# Tuning a minibinder against the acyltransferase MbtK

The target was the lysine N-acyltransferase MbtK from Nocardioidaceae.

Target sequence: MALTTPVLTIRDLAPSADIDLLCSWLQDDRARFWGMVEKPREEIEEIYTWLQEQPHLAAYIVEIDGDPVAMFQTWDPEVDELGTFYDRRPGDLGIHLFLADSPARKGQTKTVIDFFFETVIAKTGARRVVVEPDASNEASIVRLNDYGFKLGPVVQLPHKVAQYAFLDLS

Starting 76-residue minibinder: MYNIVLRLFYFYKVAKTFSEESKKGKSLDEIYEIAEDLKEELIKLGYSEEEFYEMLKEIAEDPELLEEYIKHGGPR

Predicted starting complex, target first:
């Protein structure tokens, strides 16, 4: 059997068409920091349909050889309350990411994140990327730091203690 | 982090409910009752009953703030 280079693609999330995928990812305890484990299918679809209507929010699906392996979301620190809890700079862009626990994604974490940066982030004009995982989400924090994010302040938000972290894009 | 999308969504839903029910002539007290499930979701996200009620009083008094919640899930 010949080895092949994986083909990465990215597309906008389509909430109605992707609802089975969203439920399979978000209604699992491994996605507990996502906050939707107990939510019914209809509500998950409504949330993401609403998200797609917001000009300051976006959601994307990355696929490897047609298999969905990650969801990336963007948020705008100039609009979102999360931007008021740290020393915001012009050109900051916020993101959230979900990496599937699937065979296609195994060993491909950096490749997937690089692809998102090259295909979406690079086109935004962002100068710095901002993330704010729950401070207790050690796996995510290690992953972000390994990718190159620098840990910033730990902040008490209304609903969680967040570990802000930043990636300069120059 | 993912809670931030839920927080914005539920604040949007509260504002949308207020806007829709106010147009039907409902009082603020009636709207509090109608929005009980939304309040419970916000409490799960770490907000207090007092914050929920204060938000409703504020948007009732400030049409521009109401629009911010409908557009963005909160003030800019």
């Amino acid at each position: 059997m010949a080895l092949t280079t994986p083909v990465l693609t990215i597309r906008d999330l389509a909430p109605s068409a992707d609802i089975d995928l969203l439920c399979s990812w978000l209604q699992d305890d491994r996605a507990r920091f996502w906050g939707m484990v107990e939510k019914p299918r209809e509500e998950i679809e409504e949330i993401y349909t609403w998200l797609q209507e917001q000009p300051h929010l976006a959601a994307y699906i990355v696929e490897i050889d047609g298999d969905p392996v990650a969801m990336f979301q963007t948020w705008d620190p100039e609009v979102d309350e999360l931007g008021t809890f740290y020393d915001r700079r012009p050109g900051d862009l916020g993101i959230h990411l979900f990496l599937a626990d699937s065979p296609a994604r195994k060993g491909q974490t950096k490749t997937v994140i690089d692809f998102f940066f090259e295909t979406v982030i690079a086109k935004t004009g962002a100068r710095r990327v901002v993330v704010e995982p729950d401070a207790s989400n050690e796996a995510s924090i290690v992953r972000l730091n390994d990718y190159g994010f620098k840990l910033g302040p730990v902040v008490q938000l209304p609903h969680k203690v967040a570990q802000y972290a930043f990636l300069d894009l120059s | 982090m993912y809670n931030i999308v839920l927080r914005l969504f539920y604040f949007y839903k509260v504002a949308k409910t207020f806007s829709e029910e106010s147009k039907k002539g409902k009082s603020l007290d009636e709207i509090y009752e109608i929005a009980e499930d939304l309040k419970e979701e916000l409490i799960k996200l770490g907000y207090s009953e007092e914050e929920f009620y204060e938000m409703l009083k504020e948007i009732a008094e400030d049409p521009e703030l109401l629009e911010e919640y409908i557009k963005h899930g909160g003030p800019r």

The target site combined nonpolar surfaces (W34, M36, I47, W50, L51, L82) with charged residues (K39, E43, E46, D80, E81) and the histidines H96 and H159. The binder engaged it mainly through its N-terminus and first helix. All structures and effects described here were predicted by computation, and none was checked by experiment.

## M1T/K71Q

M1T/K71Q was predicted to leave binding essentially unchanged, so the starting design remained the baseline. At the N-terminus, threonine kept the backbone hydrogen bond to target H96 but exchanged contact with target W34 for P133. Binder position 71, in helix 4, only grazed target Q54 either way.

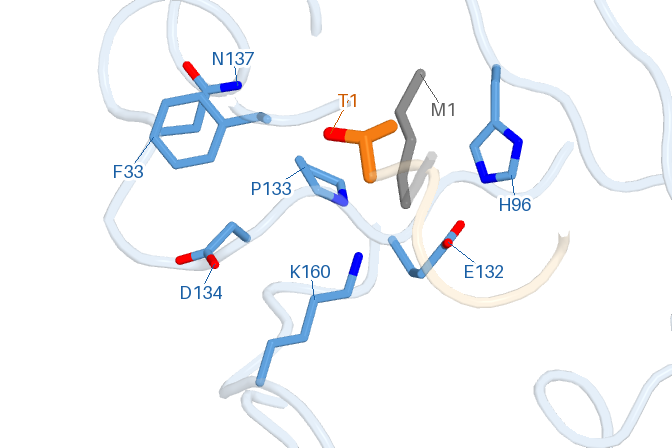
M1T near target H96 and P133, with the old side chain gray, the new one orange and target residues blue. Throughout, dashed lines are the polar contacts of just the one model drawn; a bond that most other predictions lack is treated as absent in the text.

## R7P/E41F/K71T

This variant was predicted to diminish binding. Binder R7 lost its salt bridges to target D80 and E81, and E41, in helix 2, lost its bridge to target K39. Proline may also have disturbed helix 1, while binder T71 stayed peripheral.

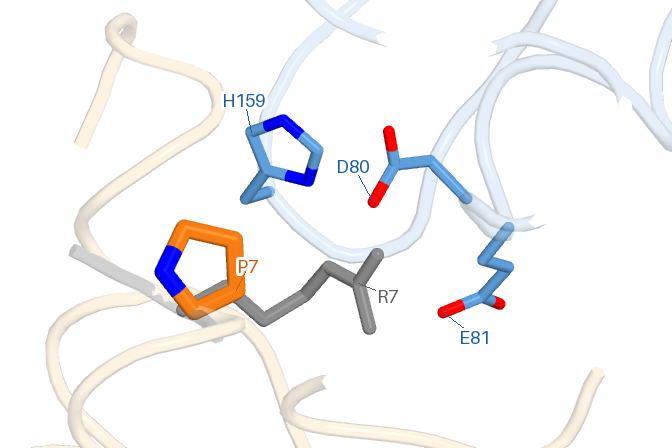
R7P beside target D80, E81 and H159.

## V5I/Y12W/G74L

Together these mutations were predicted to boost binding, and the variant became the baseline. Binder I5 reached target Y48 as well as L51, W12 remained against target W50, and loop residue L74 brushed target V79. Added nonpolar surface probably helped, although no mutation was tested alone.

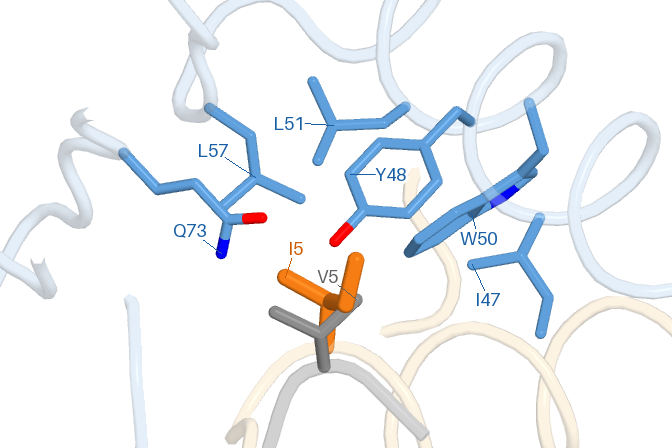
V5I among target Y48, W50 and L51.

## N3L/I4S/H72N

N3L/I4S/H72N brought a predicted boost in binding and was carried forward. Binder position 3 traded target W34 and a hydrogen bond to Q73 for contact with target H159. The smaller S4 kept target L82 but released D80 and H96, while loop residue N72 remained marginal. Binder I5 now met target H96 and M1 regained its hydrogen bond there, suggesting a better-seated N-terminus.

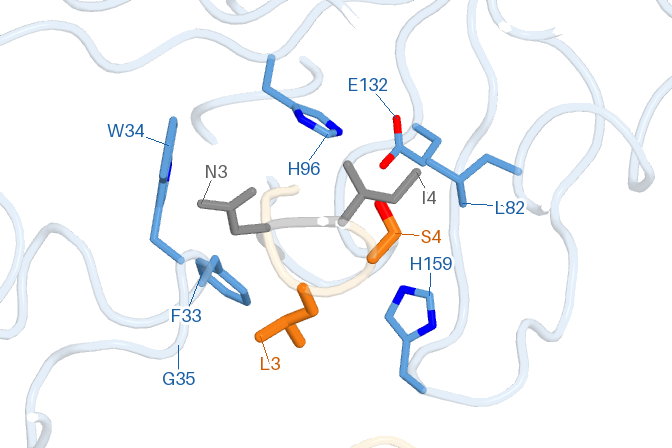
I4S and N3L with target L82, H96 and H159.

## Y2V/L6F

This pair was predicted to diminish binding sharply. Binder V2 left target W34, and F6 gained that tryptophan at the expense of target G35 and K39. Binder I5 also lost target L51 and H96, so the bulkier ring may have unseated the helix.

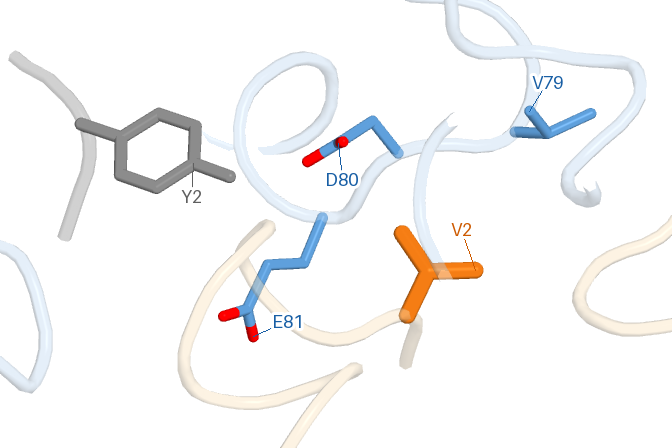
Y2V near target V79, D80 and E81, with the old binder overlaid on the new pose.

## R7V/L8I/F9A

Predicted binding was greatly diminished by R7V/L8I/F9A. The binder could not be placed reliably, leaving its new contacts unknown. Plausible causes were the removal of R7's salt bridge to target E81 and of the F9 ring that had covered target E46, I47 and W50.

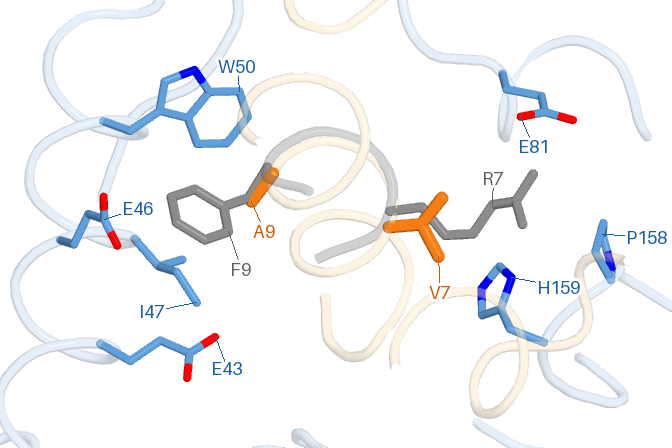
F9A and R7V with target I47, W50 and E81.

## F9L/Y10Q

F9L/Y10Q was also predicted to diminish binding severely, and no dependable bound arrangement emerged. In the baseline, binder Y10 hydrogen-bonded to target K39 and E43, while F9 lay against target I47 and W50. The smaller replacements presumably could not stand in for this aromatic pair.

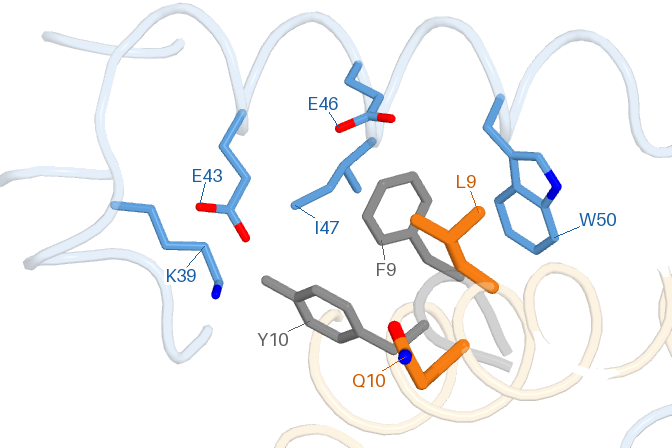
F9L and Y10Q with target K39, E43, I47 and W50.

## Y2I/L8W/W12M

These mutations were predicted to diminish binding. Binder I2 added target M36 and Y48, W8 added target L57, and M12 retained target W50. However, binder M1 and I5 no longer nestled against target H96, which may have outweighed those gains.

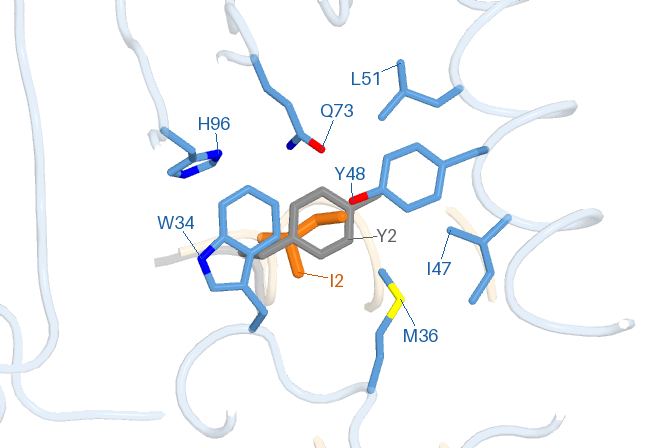
Y2I among target W34, M36 and Y48.

## L8K/F9Y/L74Y

Predicted binding held roughly steady with this variant, and the baseline was retained. Binder K8 formed a salt bridge to target D80 and Y9 a hydrogen bond to target E46, both keeping contact with target W50. Binder Y74 only skimmed the surface, whereas leucine had rested against target H56 and V79. That loss, or the cost of desolvating polar groups, may have offset the new bonds.

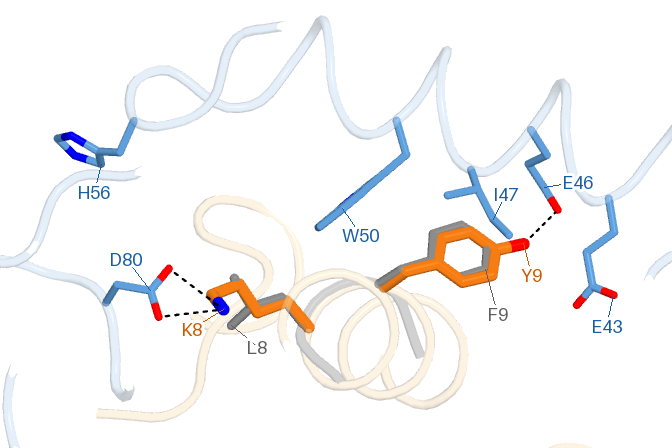
F9Y and L8K with target E46, W50 and D80.

## Y2R/L3F/E41A

Y2R/L3F/E41A was predicted to diminish binding. Binder R2 placed a positive charge near target K160, a likely repulsion, and A41 could not pair with target K39. Binder F3 kept target H159, but M1 lost its hydrogen bond to target H96.

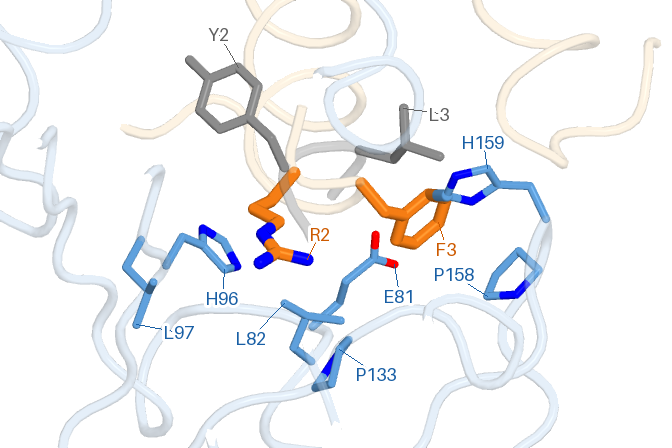
Y2R and L3F near target H96 and H159.

## M1T/W12M

The combination M1T/W12M diminished predicted binding. Binder M12 still met target W50, but T1 made no lasting contact, and I5 lost target L51 and H96. Since M1T had been tolerated earlier, its effect may have depended on its neighbours, or W12M may have been the costlier mutation.

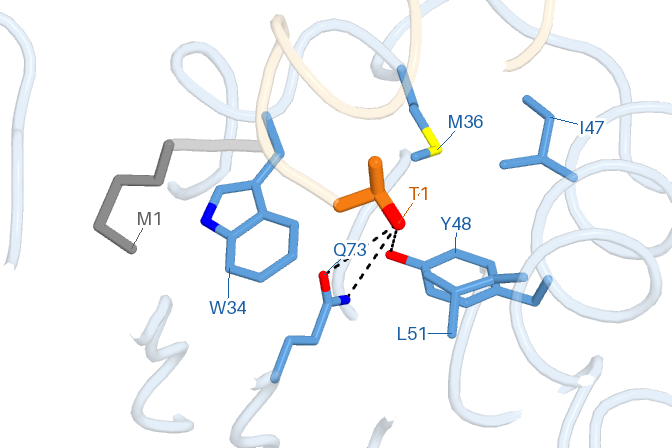
M1T near target W34, M36 and Y48, with the old binder overlaid on the new pose.

## Y2A/E40K

Y2A/E40K was predicted to boost binding and became the baseline. Binder A2 touched target W34 as tyrosine had, position 40 in helix 2 had no stable target partner before or after, and I5 lost target W50. These contacts did not explain the gain, though the tyrosine ring appeared dispensable.

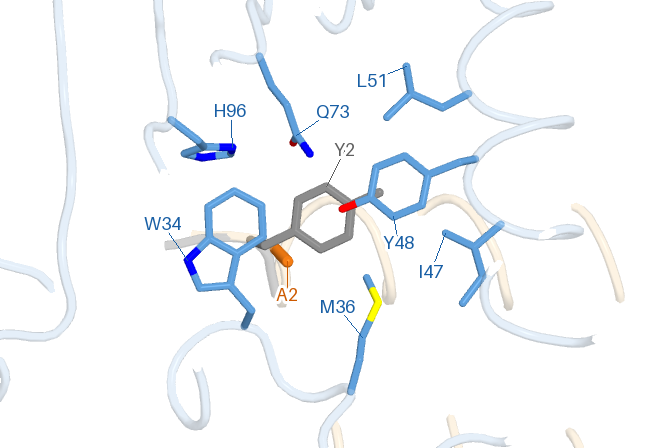
Y2A beside target W34 and M36.

## I5S/L6F/G46A

This variant was predicted to diminish binding strongly. The binder shifted, and its polar S5 abandoned target L51 and H96. Binder F6 added target W34 and loop residue A46 settled against target P158, but A2 and R7 lost those respective partners. Lost hydrophobic burial at position 5 and crowding at position 6 were both plausible causes.

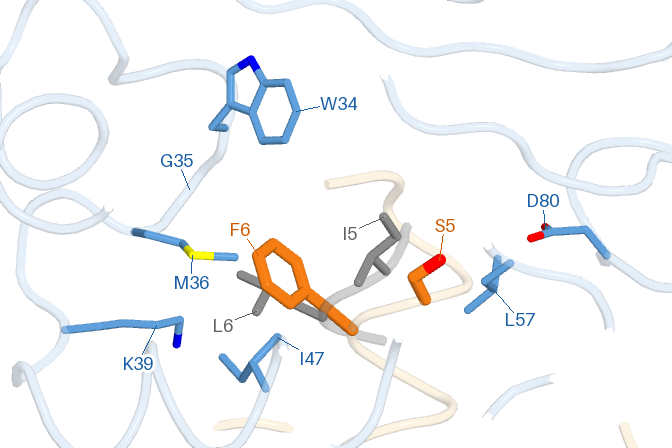
L6F and I5S with target W34, M36, I47 and L57.

## E41L/L74I

With E41L/L74I, predicted binding diminished steeply. Binder I74 gained contact with target H56, but N72 lost its backbone hydrogen bond to that histidine. The salt bridge from binder E41 to target K39 also vanished, so two polar links had apparently been poorly repaid.

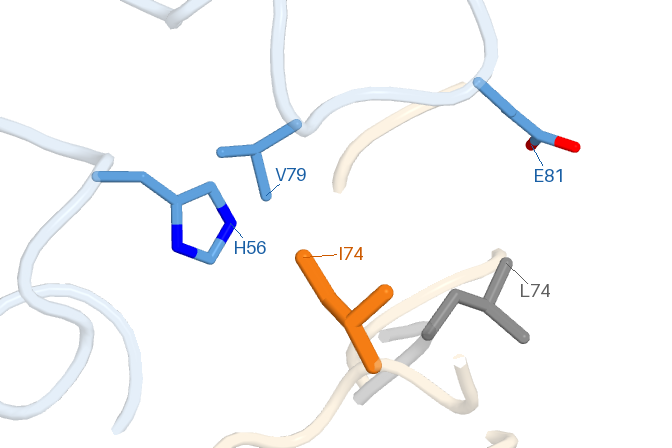
L74I near target H56, V79 and E81.

## S4I/R7K/W12F

These mutations were predicted to diminish binding greatly. Binder I4 retained target L82, and F12 retained target W50. Binder K7 preserved the salt bridge to target E81 but lost target P158 and H159, suggesting that arginine's broad guanidinium group offered more than charge. The contacts only partly explained so large a drop.

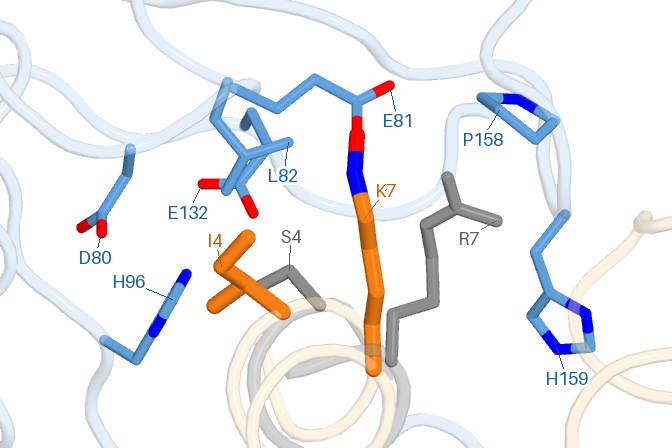
S4I and R7K with target E81, L82, P158 and H159.

## The resulting design

The best design was the Y2A/E40K variant, which also carried V5I/Y12W/G74L and N3L/I4S/H72N. It was predicted to bind far better than the starting design, with a confidently modelled interface.

Final sequence: MALSILRLFYFWKVAKTFSEESKKGKSLDEIYEIAEDLKKELIKLGYSEEEFYEMLKEIAEDPELLEEYIKNGLPR

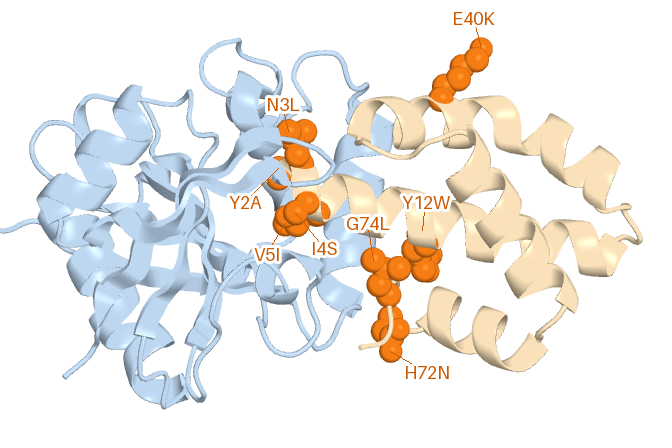
The final complex, with the target pale blue, the binder pale orange and mutated side chains as orange spheres.

## What this target wants

The predictions favored an interface carried by the binder's first helix: aliphatic I5 against target L51 and H96, L6 against target M36 and I47, and L8 with aromatic F9 and W12 around target W50. At the N-terminus they favored M1 hydrogen-bonded to target H96, small residues at positions 2 and 4, and leucine at 3. Polar support came from binder R7 to target E81, Y10 to target K39 and E43, K13 to target E46, and E41 to target K39.

They disfavored variants with phenylalanine at binder position 6, serine at 5, a nonaromatic residue at 9 or 12, or any tested replacement of R7 or E41. Because mutations always came in groups, these preferences for individual positions remained inferences.